Mutating a nanobody against the putative ribosomal protein YlxQ

The target was the putative ribosomal protein YlxQ from Erysipelotrichales: MSNFLNTLGLASRARKIVTGETLINKIRSNEVHFVIIATDASDNTKKKLTDKCTSYNVDYIITSNIDELSKAVGKNNRVALGIQDAGFAKNLKEKIGG

The starting nanobody, numbered sequentially along its chain: QVQLVETGGGLVQPGGSLRLSCTASGFTVKDDPMTWYRQAPGKQRELVAVIFSSSGFTNYTDSVRGRFTISRDNTKNMVYLQMNSLKPEDTAVYYCNVHPGTSWGQGTQVTVSS

Here is the predicted structure of the unmutated complex.
Amino acid sequence: MSNFLNTLGLASRARKIVTGETLINKIRSNEVHFVIIATDASDNTKKKLTDKCTSYNVDYIITSNIDELSKAVGKNNRVALGIQDAGFAKNLKEKIGG
Amino acid sequence: QVQLVETGGGLVQPGGSLRLSCTASGFTVKDDPMTWYRQAPGKQRELVAVIFSSSGFTNYTDSVRGRFTISRDNTKNMVYLQMNSLKPEDTAVYYCNVHPGTSWGQGTQVTVSS
Repeated sequence: MSNFLNTLGLASRARKIVTGETLINKIRSNEVHFVIIATDASDNTKKKLTDKCTSYNVDYIITSNIDELSKAVGKNNRVALGIQDAGFAKNLKEKIGG
Repeated sequence: QVQLVETGGGLVQPGGSLRLSCTASGFTVKDDPMTWYRQAPGKQRELVAVIFSSSGFTNYTDSVRGRFTISRDNTKNMVYLQMNSLKPEDTAVYYCNVHPGTSWGQGTQVTVSS
């Protein structure tokens, strides 16, 4: 998990993370390559994001928690993160198991 | 309601192979990432393998990479874990799931004994 979270931090510093109210719009405009949803996000938030990801052929995973994801990107109360770069998206997927 | 039923476990010798199956109901496996987890006695449940819904990209925890293969059959709404070159440290109850926040199935026991 720490390599995964460190890579999120790198992506955030490179300005390749979208979060908050614009995330769904960026998914719809094909600017997001991977979505990470916190395990403790509400059921409504999970459903909305997973439905949108599926509709626009964007990979996602529900993992970690709000506190860890928020800290990794230097923000507060971030229930989900969108990765705007294909390279970072691939790196993050490769670090899920380890 | 989502239900997941794991089958295919058993007792095997080191170096052996098993194929686990996950039958899903209440959702479509092609629309969600599917993950195999395992839990050995006295340990926390750990991720073993994941297959992503849109890309079909797969990943594995380091201890099983090259030995285990995750796959899915969208027509049967099933997910599989092919386990080759099994080792005693692979002994665990294996579970499939979409994410940790859903209900867990009973799992299927894999025992690798010398």

All structures and outcomes here are computed predictions, untested by experiment.

The first step combined F52->R and S54->T in the binder's CDR2, a change predicted to hurt binding severely. F52 had rested against target F34, D59, Y60, I61 and K93, while S54 had touched target N57 and made a backbone hydrogen bond to D59. The variant had no reliable placement on the target, and the effects of its two mutations could not be separated.

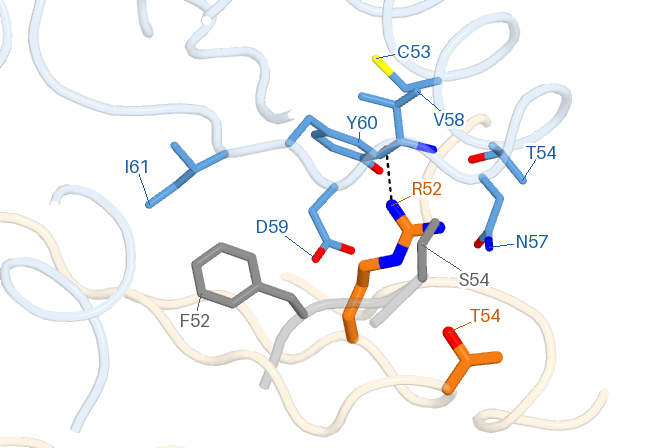
Binder mutations F52->R and S54->T near target N57, D59, Y60 and I61, with old side chains gray, new ones orange and target residues blue. Throughout, dashed lines are the polar contacts of just the one model drawn; a bond that most other predictions lack is treated as absent in the text.

With F52->N alone, the predicted grip on the target loosened greatly. Again, no dependable complex emerged. A small, polar asparagine probably could not replace an aromatic ring against the nonpolar side chains of target F34 and I61.

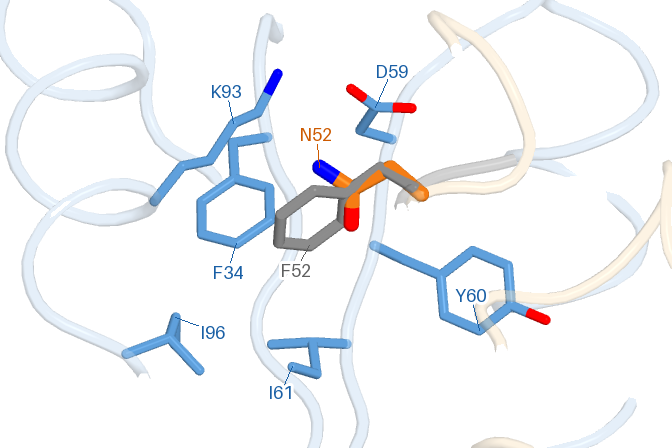
Binder F52->N, laid onto the earlier design's pose, near target F34, Y60, I61 and K93.

The variant carrying D32->W in CDR1 and N59->E in CDR2 behaved in the model as a badly compromised binder. D32 had hydrogen-bonded to target Y60, and N59 to the backbone of target K93 and E94. The bulk of tryptophan or a negative charge beside E94 might have been responsible, but the new pose was too uncertain to tell.

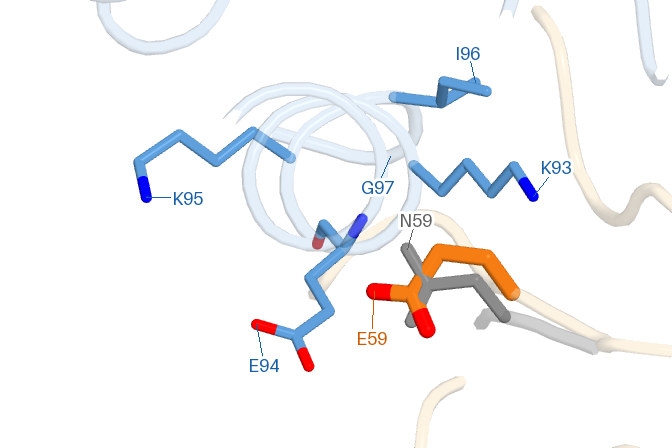
Binder N59->E near target K93, E94 and I96.

Versus the running best, still the starting design, F52->R alone was predicted to give a far weaker binder. No trustworthy pose was found, so this mutation could account for the first step's result without S54->T. Arginine presumably brought an unwelcome charge to a largely nonpolar patch beside the positive target K93.

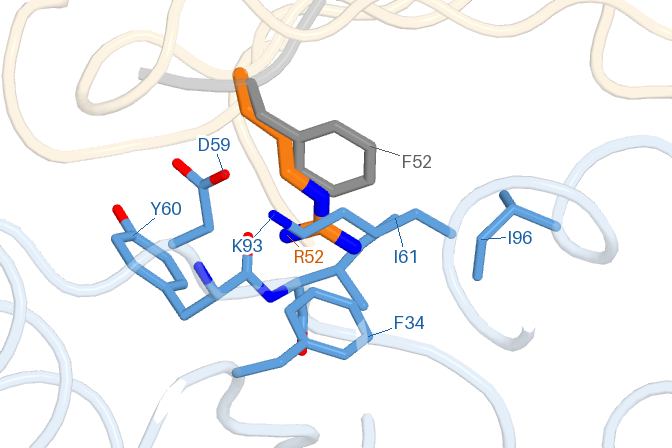
Binder F52->R, laid onto the earlier design's pose, near target F34, Y60, I61 and K93.

Relative to the running best, S54->A with N59->K made a much better predicted binder. A54 kept serine's contacts and added target V58, suggesting that the hydroxyl was dispensable. K59 still lay against target E94, a plausible partner for its positive charge, but now hydrogen-bonded to the backbone of I96. Binder F57 also reached target K90, while binder T61 lost its hydrogen bond to target G97. Neither mutation could be credited alone, and both entered the running best.

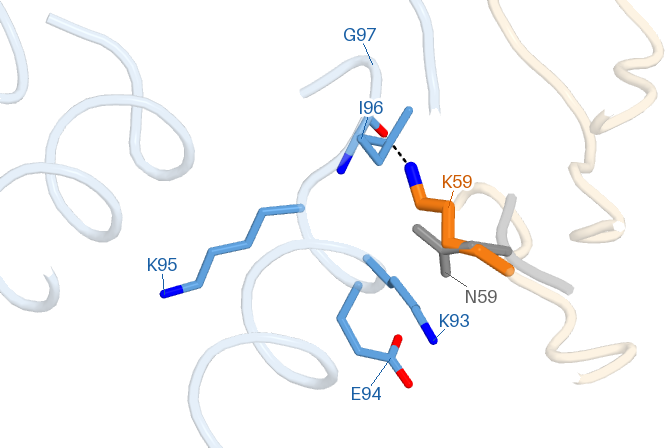
Binder N59->K near target K93, E94 and I96.

The next step paired S53->T with F57->Y in CDR2 and was predicted to hurt binding. Threonine, like serine, only grazed target D59 and Y60. Y57 retained the ring's contacts with target K90, K93 and E94 and added a hydrogen bond to E94, but binder P33 lost touch with target I61. The extra hydrogen bond was no guarantee of improvement, and the pair was dropped.

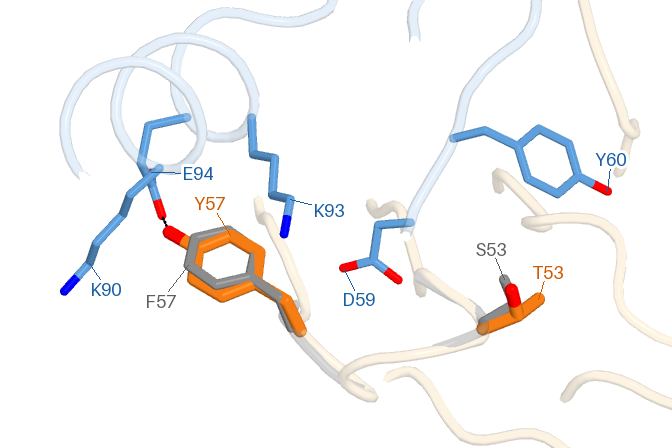
Binder F57->Y and S53->T near target D59, Y60, K90, K93 and E94.

With F57->L, the modelled grip loosened sharply, and phenylalanine stayed. The ring had lain against K90, K93 and E94 on a target helix, whereas leucine hardly reached K93. Binder K59 exchanged its hydrogen bond to target I96 for a salt bridge with E94. A broad, flat ring apparently covered these long side chains better than a branched aliphatic group.

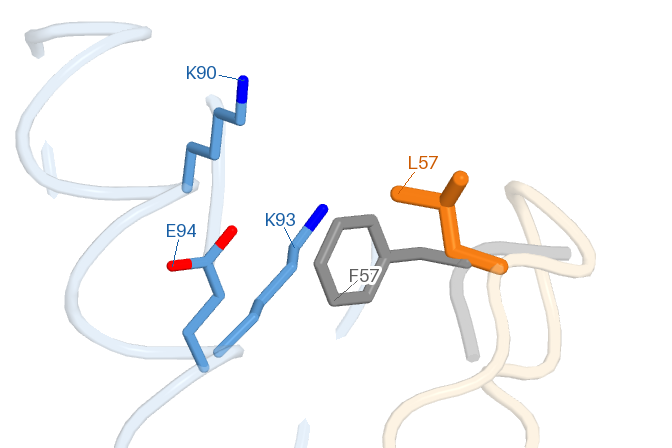
Binder F57->L near target K90, K93 and E94.

Variant S53->N behaved as an improved binder in the prediction and became the running best. Where serine had made little contact, asparagine hydrogen-bonded to the backbone of target V58 and Y60 and lay against D59 and Y60. Binder P100 in CDR3 also gained contact with target I62. An amide can both donate and accept hydrogen bonds, which likely suited this exposed stretch of backbone.

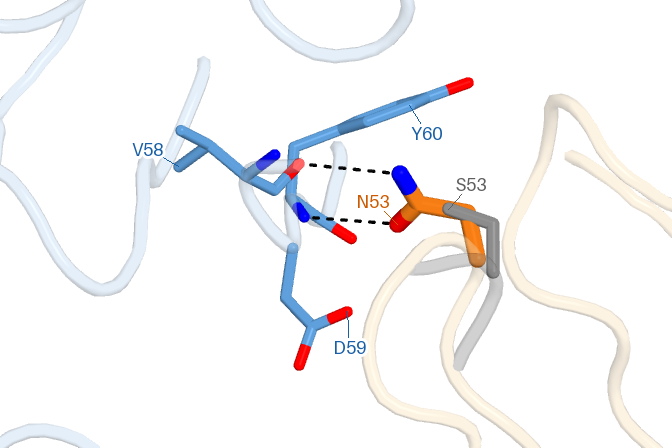
Binder S53->N near target V58, D59 and Y60.

Versus this running best, the N53->A variant was computed to be the weaker binder. Alanine lost the hydrogen bonds to the target backbone and only brushed D59. In CDR3, H99 left target Y60, and P100 left target T39 and I62. N53, which was retained, thus seemed to help seat more than its own loop.

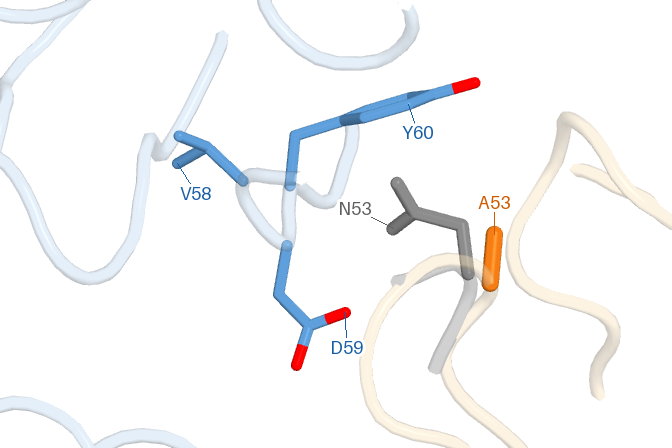
Binder N53->A near target V58, D59 and Y60.

Relative to the running best, F57->Y alone made a roughly equivalent predicted binder and was not adopted. Tyrosine preserved the ring's contacts and again hydrogen-bonded to target E94, a bond that perhaps only replaced one to water. This cast suspicion on S53->T in the earlier pair, although the background had since changed.

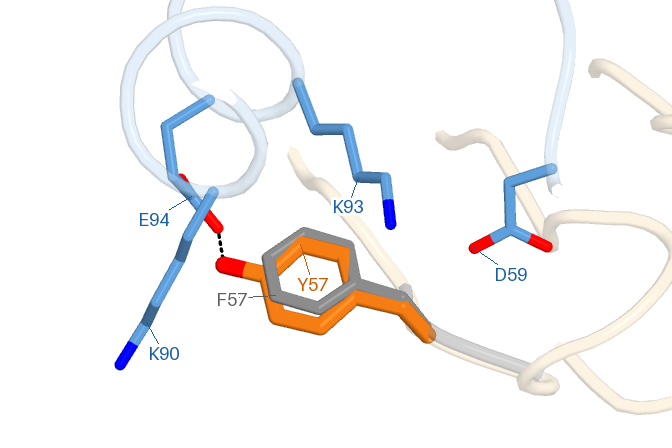
Binder F57->Y near target K90, K93 and E94.

The S55->G change in CDR2 was predicted to hurt binding badly, so serine remained. It had held target D59 through both backbone and side-chain hydrogen bonds, whereas glycine scarcely met that residue. Binder H99 and P100 also lost contact with target Y60 and I62, respectively. Removing the hydroxyl and making the loop more flexible may both have contributed.

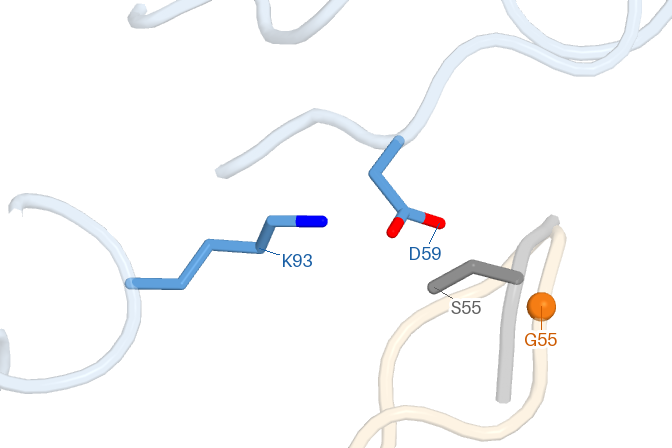
Binder S55->G near target D59 and K93.

With D32->H, the predicted grip tightened, and this variant became the running best. Histidine hydrogen-bonded to target Y60 just as aspartate had, so the contacts did not explain the gain. Shedding a negative charge at the interface was one possible reason.

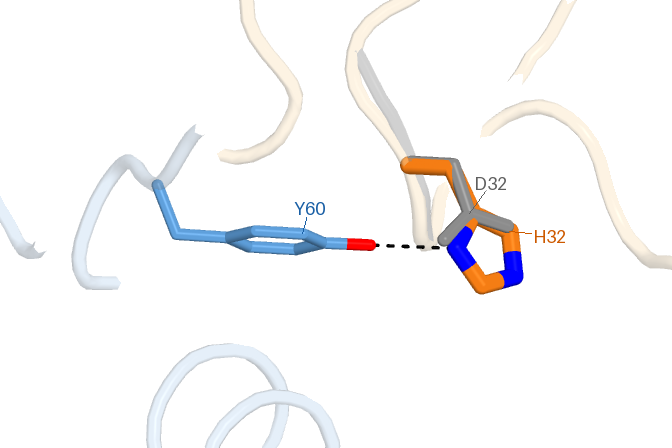
Binder D32->H beside target Y60.

The variant with D31->Y in CDR1 and N53->S behaved in the model as a compromised binder and was set aside. Y31 still touched target T54 but lacked the backbone hydrogen bond of D31. S53 gave up the bonds to target V58 and Y60, and CDR3 lost contacts with target Y60 and T39. Since serine had already fared worse than asparagine here, the effect of Y31 remained unclear.

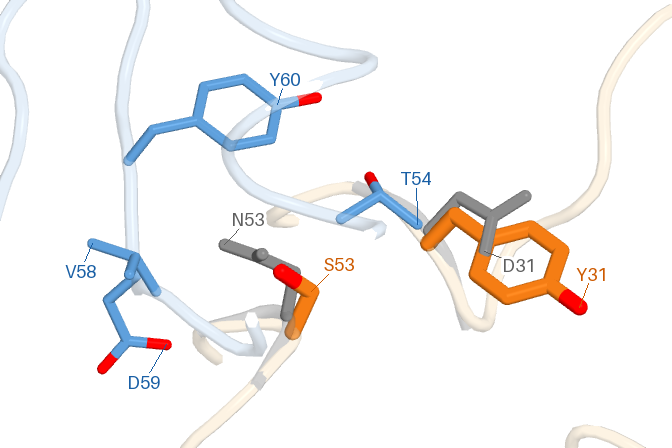
Binder D31->Y and N53->S near target T54, V58, D59 and Y60.

Versus the running best, the variant with N53->R and A54->L was expected to be a far weaker binder. Both original residues had fitted against the target stretch from N57 to Y60, and the variant could not be placed with confidence. Larger side chains may have crowded this spot, though the step could not show which mattered.

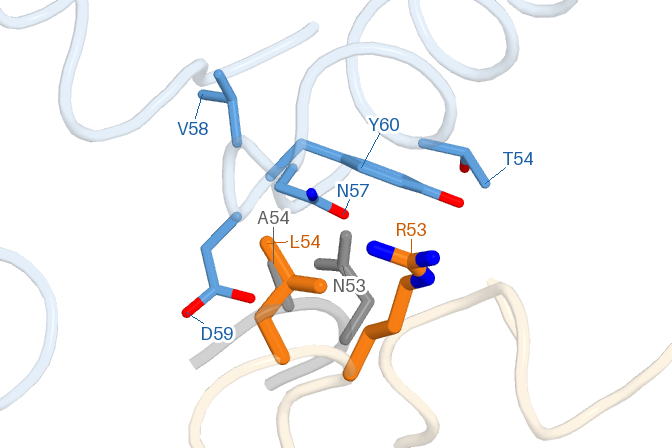
Binder N53->R and A54->L near target N57, V58, D59 and Y60.

Relative to the running best, P33->S in CDR1 made a much poorer predicted binder. Serine formed new hydrogen bonds with target Y60 but lost proline's contact with I61. Binder V50 and F52 picked up target I61 and I96, respectively, while F57 slipped off target K90 and E94, and H99 off Y60. Proline was kept, its rigid, nonpolar ring probably having held the binder in a more favorable position.

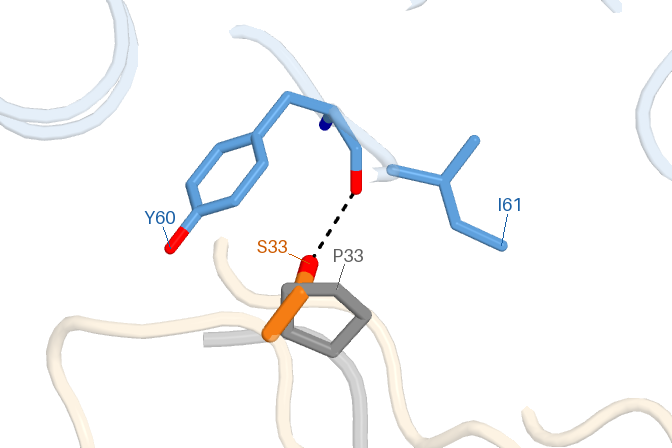
Binder P33->S near target Y60 and I61.

The A54->L change alone was predicted to hurt binding greatly and was discarded. Leucine still touched target N57 and V58 and kept the backbone hydrogen bond to D59, but no longer nestled against that residue. Binder F52 gained target I96, while H99 lost target Y60. The site seemed to need a small side chain, and leucine could have explained much of the loss seen alongside N53->R.

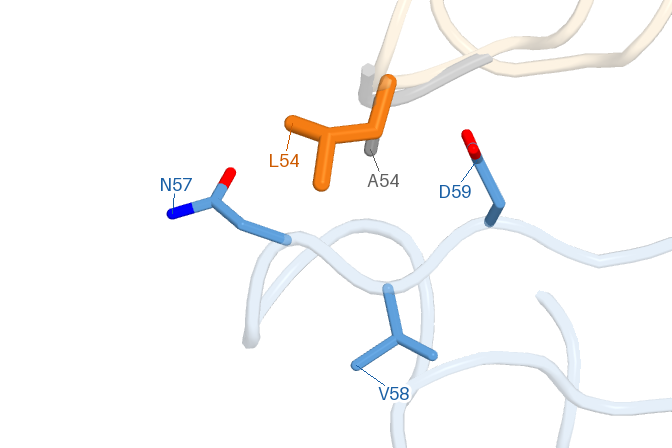
Binder A54->L near target N57, V58 and D59.

With F52->Y, the predicted grip neither tightened nor loosened appreciably, and phenylalanine stayed. Tyrosine kept the contacts with target F34, D59, I61 and K93 and added a hydrogen bond to the backbone of K93. Taken with the asparagine and arginine variants, this suggested that the aromatic ring was what counted.

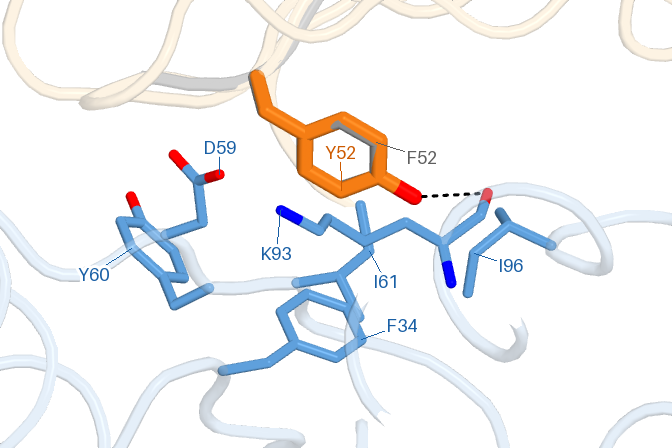
Binder F52->Y near target F34, D59, I61 and K93.

The best design overall carried D32->H, S53->N, S54->A and N59->K, and was predicted, with a confidently modelled interface, to bind far better than the start: QVQLVETGGGLVQPGGSLRLSCTASGFTVKDHPMTWYRQAPGKQRELVAVIFNASGFTKYTDSVRGRFTISRDNTKNMVYLQMNSLKPEDTAVYYCNVHPGTSWGQGTQVTVSS

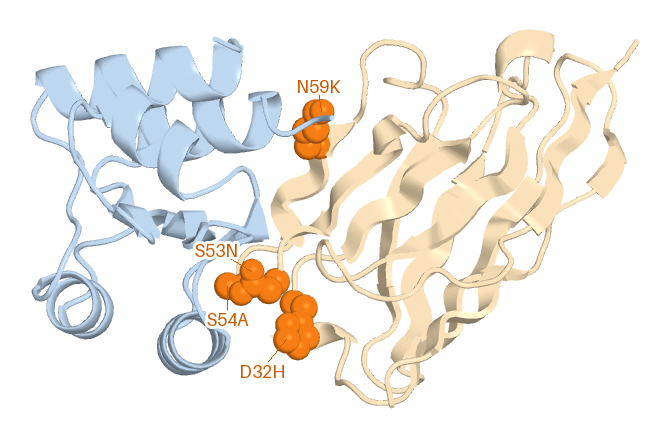
The final complex, with the target pale blue, the binder pale orange and the side chains that differ from the start as orange spheres.

For this target, the predictions favored aromatic rings, phenylalanine or tyrosine, at binder position 52 against target F34, I61 and K93, and at binder position 57 against target K90, K93 and E94. Between them, the binder did best with an asparagine at 53 to bond with the target backbone, a small residue at 54, and a serine at 55 to hold target D59. Binder P33 and H32 were preferred beside target Y60, where CDR3 also made contact, and K59 suited the region of target E94 and I96, though it was tested only together with A54. The predictions argued against losing either ring, adding bulk at 54, trimming the polar side chains at 53 or 55, and accepting new hydrogen bonds at the price of close packing.